Designing a minibinder against a Streptococcus isochorismatase family protein

The starting design is a helical minibinder of 67 residues that rests against its target, an isochorismatase family protein from Streptococcus, mainly through its first and third helices. All structures and outcomes here are computed from models of the interface, not measured.

Target sequence: MKEALLVVDMQNQLIEEGPYQLIQMVEGIQKLLANFRERKQPVIFVRHNGLGMLLGSRDWEIYPSLSPQKGEKIIDKTFNSAFKKTDLKEYIDNQAITQLVIVGMQTEYCIDATVKSAFDLDIPVILPIGLTSTFDNLLMSAQTLIAHYSDIWQGRFAQLLSLEDLIK

Starting binder sequence: DREERIRELYEQMRAHFGADRAEELYRLLERAPDPAFREFLRLFRYGGGYLDREELFRRLKDVLERQ

Predicted structure:
Amino acid sequence: MKEALLVVDMQNQLIEEGPYQLIQMVEGIQKLLANFRERKQPVIFVRHNGLGMLLGSRDWEIYPSLSPQKGEKIIDKTFNSAFKKTDLKEYIDNQAITQLVIVGMQTEYCIDATVKSAFDLDIPVILPIGLTSTFDNLLMSAQTLIAHYSDIWQGRFAQLLSLEDLIK
Amino acid sequence: DREERIRELYEQMRAHFGADRAEELYRLLERAPDPAFREFLRLFRYGGGYLDREELFRRLKDVLERQ
């Protein structure tokens, strides 16, 4: 089994907007980054660009404490799914990656779209509990959104595991 | 801060929608309550890949005019 860590849209604009439980999420992603790098497993970063996060701007840049290292794959996208009109699938195949561990922003947007795309491509997905996040919207709190999507994903599209279980 | 953020968005709105529409959205943004502003940001960020310019403008305006 060769697993890759997929870090989705952990970009300055989104982080500085203040997502639910930001500190815990960033610290958990840092632990996973260290773990995957130590085990020499692939790390893939995904960056969204569009209005409000223009390519090349500070808002678009990956949050500094989660910076890519030399040689790690970086994917730029303009749709919610990290697979849509990108080379992510080709890279996964070329690297013989058999499982994705997905973390990042936003739970109900790019994370959900990417999880379901991976499922449709028969790529197993693990979502570490607490390592996706989002904001309150007009209908629901961020906490409720995260709980709702976690309930949808578990056992249908992905396997949700604690960070401790993943790192051990 | 929010005021600086709105000024940065204005240039992008001008480039994408033209001056008249950008000015209209800017005036709405200046008085938008935080929930509407956050919804505007999400639509602004993610909607451009799915919606043509006319539909995006309409939806952005709708988001800012709701209470």

On binder helix 1, Arg5 pairs with target Asp59, while Gln12 and His16 lie along the target loop from Leu51 to Leu54. On helix 3, Arg38 and Arg45 form salt bridges with target Glu17, and Tyr46 sits among target His48, Gln106, Tyr109 and Cys110. In the following loop, binder Tyr50 meets target Phe79 and Asn80.

What happens when binder Phe44 is swapped to Tyr? Predicted binding is weaker. The phenylalanine, on helix 3, lies against target Leu51 and Gly52, but the tyrosine cannot be placed reliably. A hydroxyl may suit this nonpolar spot poorly, though without a settled position that is a guess.

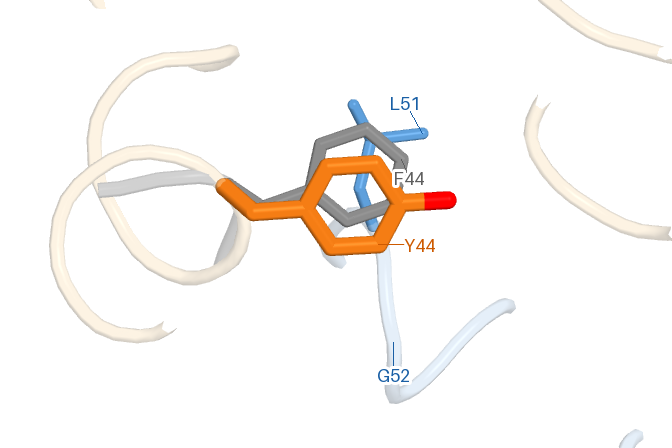
Binder Phe44 to Tyr beside target Leu51 and Gly52, with the old side chain in gray, the new one in orange and target residues in blue. Throughout, dashed lines are the polar contacts of just the one model drawn; the discussion ignores those that don't recur across predictions.

How does Ala36 to Asn, early in binder helix 3, fare? Predicted affinity increases, and this design becomes the current lead. Alanine has no consistent contact with the target, and asparagine only grazes target Leu138. Nearby, binder Glu39 comes to rest on that leucine, so the benefit may be indirect.

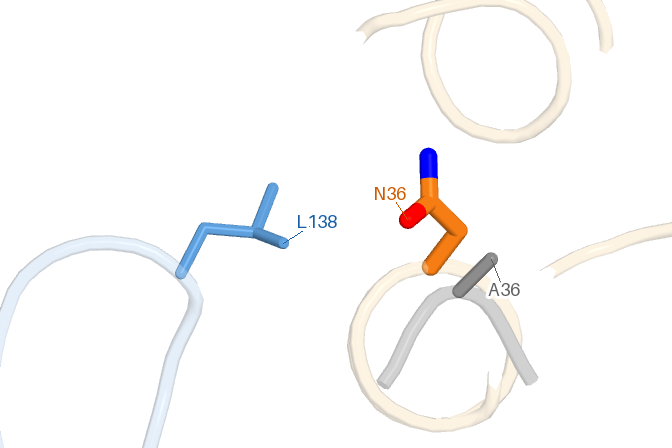
Binder Ala36 to Asn near target Leu138.

What does swapping binder Tyr46 to Phe do? The design is less likely to bind than the current lead, by the model. The ring keeps its four target neighbours and adds Leu14, but without the hydroxyl it loses the hydrogen bond to target Gln106. That polar link appears to be worth more than the extra packing.

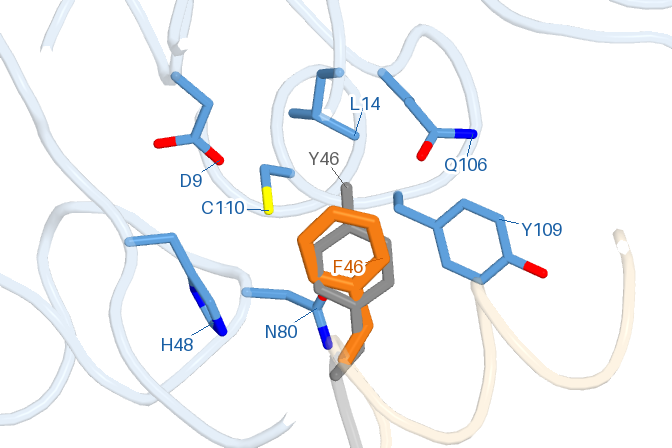
Binder Tyr46 to Phe among target Leu14, His48, Gln106, Tyr109 and Cys110.

And Arg45 to Tyr, next door on binder helix 3? Predicted binding is much stronger, and the swap joins Asn36 in the current lead. Arginine forms a salt bridge with target Glu17 and a hydrogen bond to Gln106. Tyrosine instead hydrogen bonds to target Gln13 and Glu17, keeps the backbone bond to His48, and extends the packing from Leu14 and Met53 to Gln13 and Gly52.

Meanwhile, binder Arg42 takes over the links to target Glu17 and Gln106. A likely reading is that the ring fills this partly nonpolar site better while the old polar partners stay satisfied.

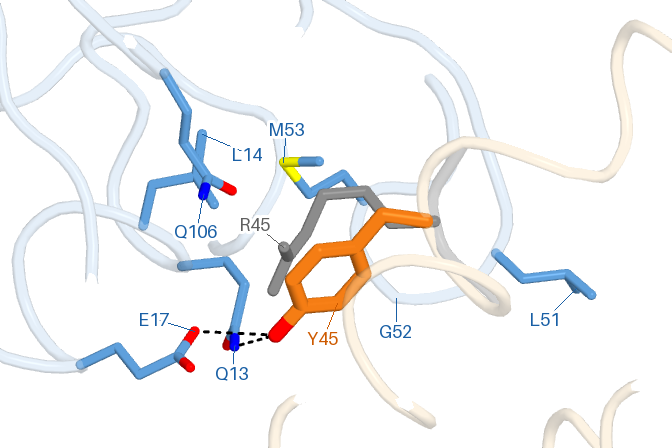
Binder Arg45 to Tyr with target Gln13, Leu14, Glu17, Gly52, Met53 and Gln106.

What comes of Gln12 to Phe on binder helix 1? Predicted affinity decreases sharply. Glutamine hydrogen bonds to the backbone of target Gly52 and leans on Leu54. A phenylalanine side chain cannot make that bond, which may explain the loss, although the model leaves its position uncertain.

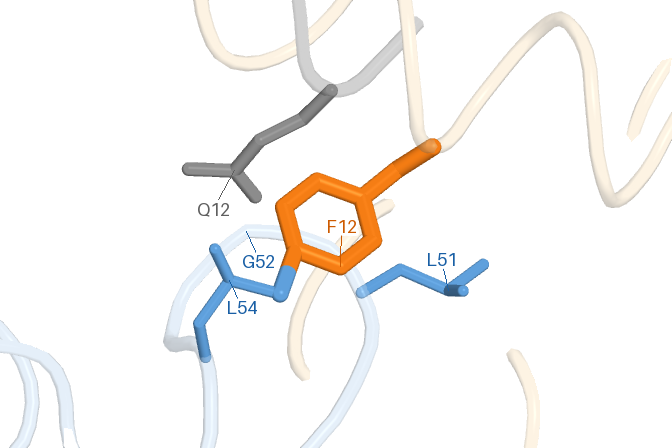
Binder Gln12 to Phe beside target Leu51, Gly52 and Leu54.

What if binder Asn36 to Met and Arg42 to Tyr are made together? The pair is predicted to be very harmful. Methionine, like asparagine, only brushes target Leu138. Tyrosine at 42 still lies against target Gln106, Tyr109 and Phe135, but lacks arginine's salt bridge to Glu17 and hydrogen bond to Gln106. Binder Arg38 also loses a bond to the backbone of target Asp136. The missing polar links are a plausible cause, but the two swaps are not tested separately.

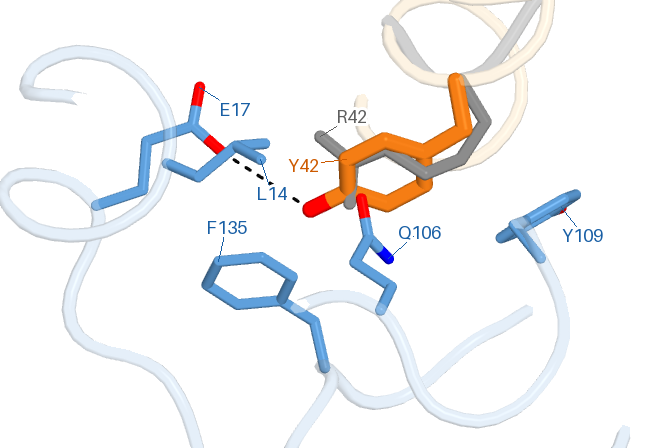
Binder Arg42 to Tyr with target Glu17, Gln106, Tyr109 and Phe135.

How does the binder respond to Phe44 to Leu combined with Tyr50 to Glu? It is more likely to bind, by the model, and both swaps enter the current lead. Leucine keeps the contact with target Leu51 while giving up Gly52, and binder Phe17 now reaches Leu51 too. At loop position 50, packing against target Phe79 gives way to a hydrogen bond with Asn80 and a salt bridge with Lys84. An acid is a natural partner for that lysine, but the gain could come from either swap or both.

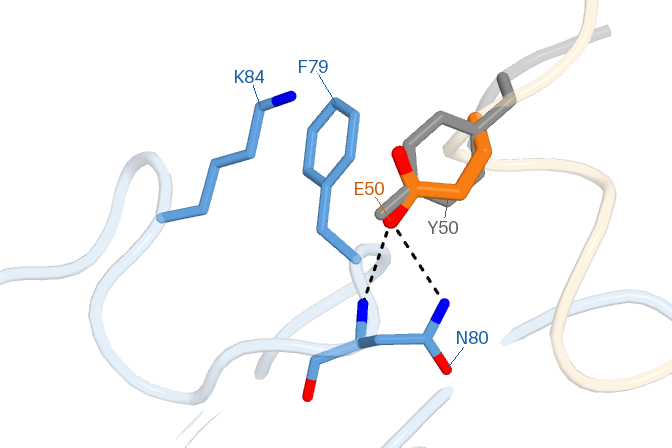
Binder Tyr50 to Glu near target Phe79, Asn80 and Lys84.

What is the effect of binder Tyr46 to Thr? Predicted binding is far weaker. Threonine still touches target Tyr109, and its backbone bonds to Asn80, but the contacts with His48, Gln106 and Cys110 disappear. Binder Arg5 also loses its hold on target Gln13 and Gly52. The short side chain probably leaves empty much of the space the ring fills.

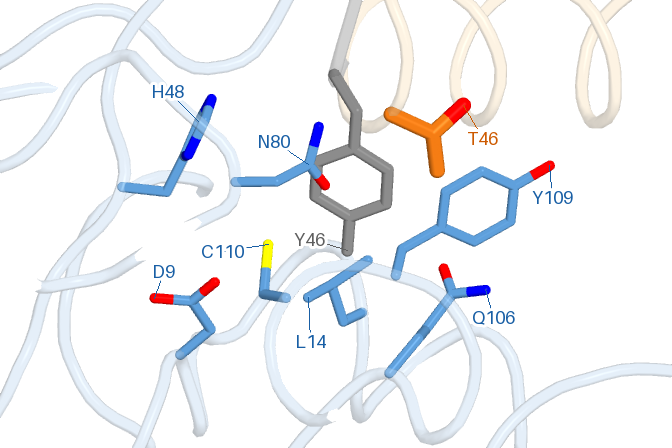
Binder Tyr46 to Thr among target His48, Asn80, Gln106, Tyr109 and Cys110.

What about Pro35 to Lys, early in binder helix 3? Predicted affinity is about the same, so the current lead keeps proline. Lysine lies more fully against target Leu138, which proline only skims, but more contact here seems to add little.

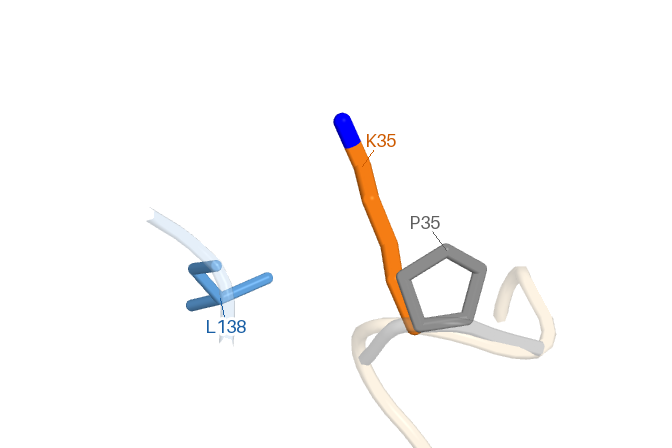
Binder Pro35 to Lys beside target Leu138.

How does a design with binder Gln12 to Trp compare? By the model, it is much less likely to bind. The large ring spreads over target Leu51, Gly52 and Leu54, yet the hydrogen bond to the Gly52 backbone is gone. Binder Phe17 also parts from target Leu51, and binder Glu50 from target Lys84. As with phenylalanine, aromatic bulk seems a poor substitute for glutamine's amide.

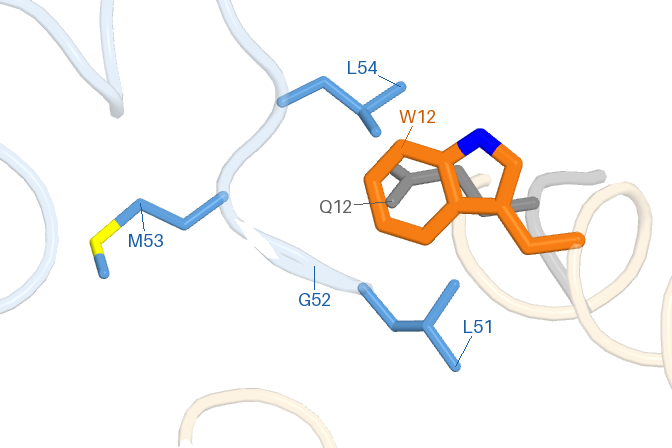
Binder Gln12 to Trp along target Leu51, Gly52, Met53 and Leu54.

What follows from Arg5 to Lys on binder helix 1? The swap is predicted to be harmless but no help, and arginine stays. Lysine reproduces the hydrogen bonds to target Gln13 and the Gly52 backbone, along with the salt bridge to Asp59. Either long, positive side chain appears able to do this job.

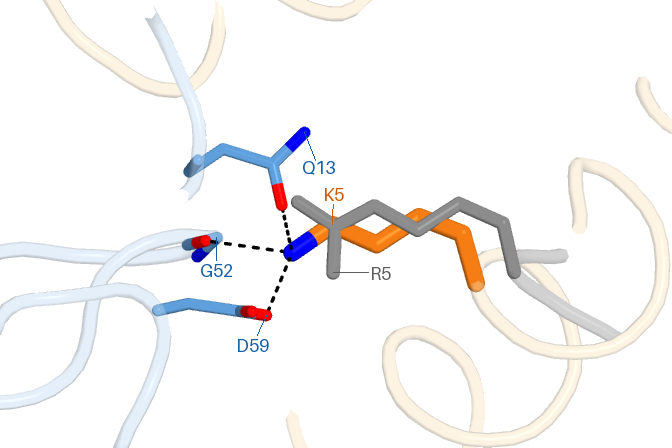
Binder Arg5 to Lys with target Gln13, Gly52 and Asp59.

And Phe17 to Leu, further along the same binder helix? Predicted binding is essentially unchanged, and the swap is not carried forward. Leucine does not maintain phenylalanine's contact with target Leu51, which suggests that this contact is dispensable.

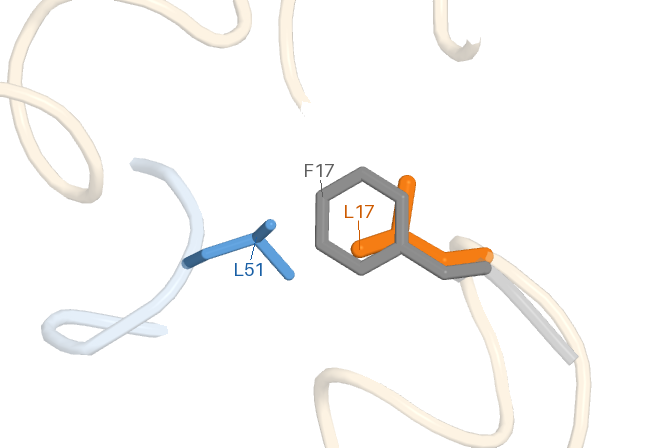
Binder Phe17 to Leu near target Leu51.

What happens with binder Tyr45 to Leu? Predicted affinity decreases. Leucine keeps the backbone bond to target His48 and fits against His48, Gly50 and Met53, but cannot hydrogen bond to Gln13 or Glu17. The links from binder Tyr46 to target Gln106 and from binder Glu50 to target Lys84 also go. The site seems to favor a ring with a polar tip over nonpolar packing alone.

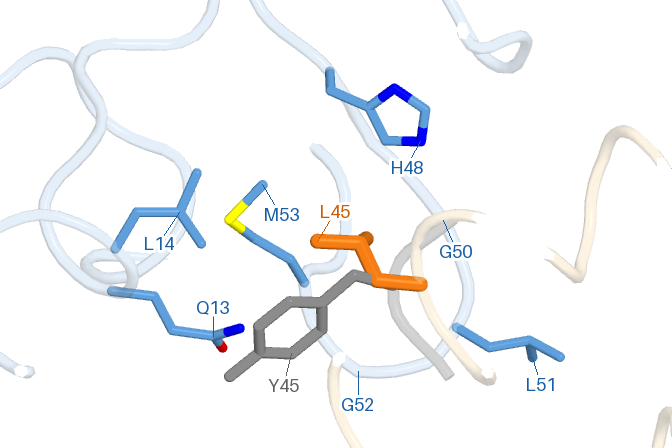
Binder Tyr45 to Leu with target Gln13, Leu14, His48, Gly50 and Met53.

How do binder Gln12 to Trp and Tyr46 to His fare together? Predicted binding is much weaker. Tryptophan touches only target Leu51, losing glutamine's bond to Gly52. Histidine hydrogen bonds to target Asn80 and Gln106 and stays against Tyr109, but lacks tyrosine's contacts with His48 and Cys110. Because Trp12 alone already brings a large predicted loss, histidine's own effect is unclear, beyond its failure to rescue the design.

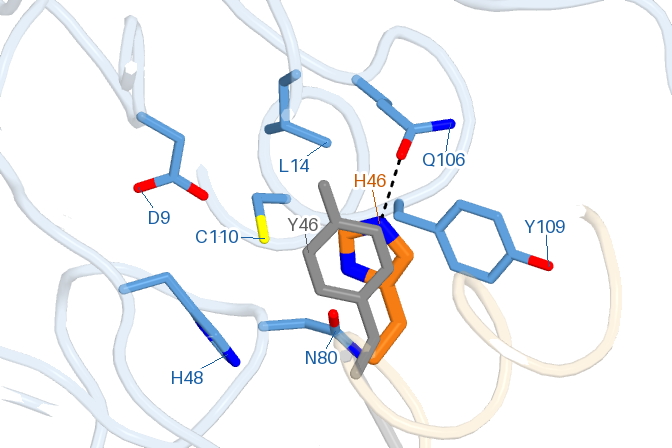
Binder Tyr46 to His among target His48, Asn80, Gln106, Tyr109 and Cys110.

What does Leu56 to Pro do in binder helix 4? This swap is predicted to be harmful. Leucine hardly reaches target Leu51 and proline has no regular partner, so direct contacts explain little. Proline tends to disrupt helices and may shift the preceding loop, which would fit the loss of the salt bridge between binder Glu50 and target Lys84.

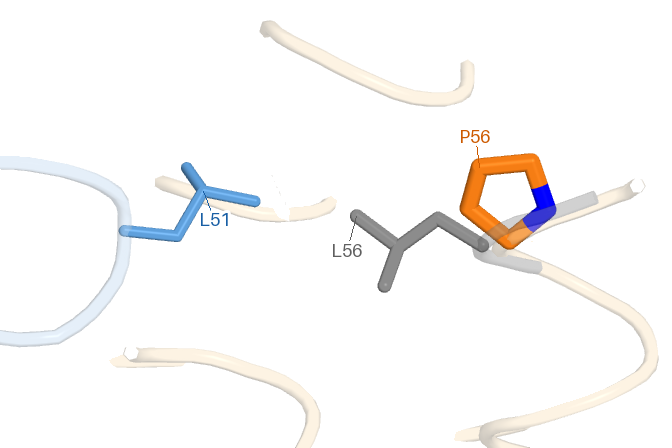
Binder Leu56 to Pro near target Leu51.

What about Glu39 to Leu on binder helix 3? The design is about as likely to bind, by the model, and the current lead keeps glutamate. Both side chains rest on target Leu138, so the contact apparently does not depend on charge.

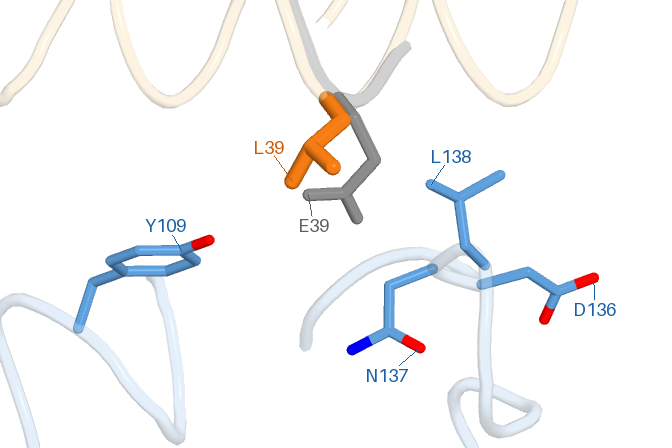
Binder Glu39 to Leu near target Tyr109, Asp136, Asn137 and Leu138.

How does binder Arg42 to Lys turn out? Predicted binding is weaker. Lysine stays against target Tyr109 and Phe135, but trades arginine's links to Glu17 and Gln106 for a salt bridge to Glu108 and hydrogen bonds to Thr134 and the Phe135 backbone. Binder Tyr46 also loses its bond to target Gln106, and binder Glu50 its pairing with target Lys84. Charge alone seems insufficient here, perhaps because arginine's broad tip can span Glu17 and Gln106.

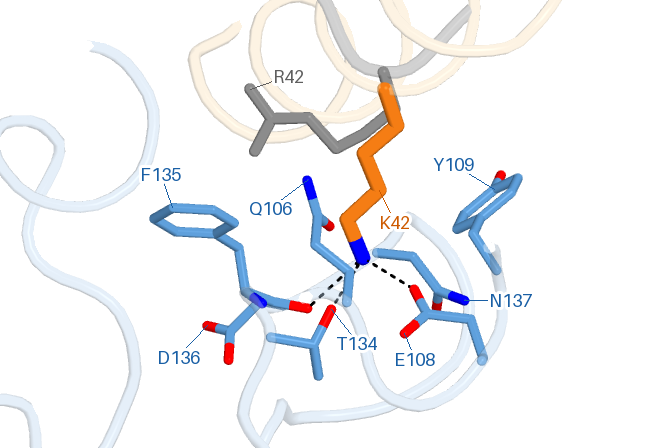
Binder Arg42 to Lys with target Gln106, Glu108, Tyr109, Thr134 and Phe135.

The best design overall carries Ala36 to Asn, Phe44 to Leu, Arg45 to Tyr and Tyr50 to Glu. Its predicted binding is much stronger than that of the starting design, and its interface is modelled with confidence.

Final binder sequence: DREERIRELYEQMRAHFGADRAEELYRLLERAPDPNFREFLRLLYYGGGELDREELFRRLKDVLERQ

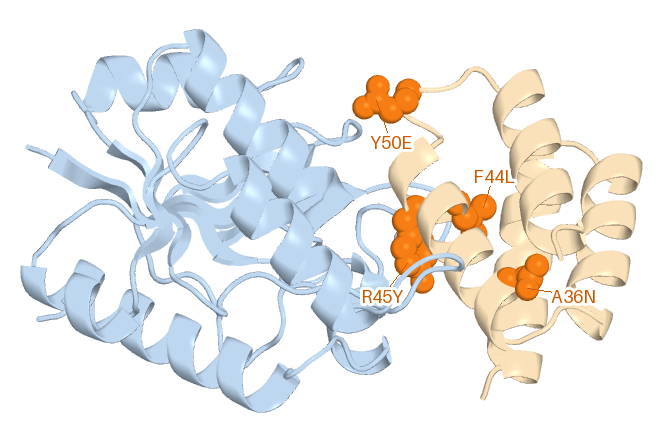
The whole final complex, with the target in pale blue, the binder in pale orange and the side chains that differ from the start as orange spheres.

Against this target, the predictions favor an interface centred on binder helix 3, with side chains that both pack and hydrogen bond. Tyrosine at 45 reaches target Gln13 and Glu17, tyrosine at 46 fills the site around His48 and Tyr109 while bonding to Gln106, and arginine at 42 links Glu17 and Gln106. On binder helix 1, they favor glutamine at 12 for the target Gly52 backbone and accept arginine or lysine at 5 opposite target Asp59. Binder Leu44 and Glu50, facing target Leu51 and Lys84 respectively, are favored as a pair, and asparagine is preferred to alanine at 36.

Binder positions 17, 35 and 39 tolerate the swaps tried. The predictions argue against aromatic bulk at 12, tyrosine at 44, proline at 56, replacing Arg42 even with lysine, and removing the ring or hydroxyl that the central tyrosines present to the target.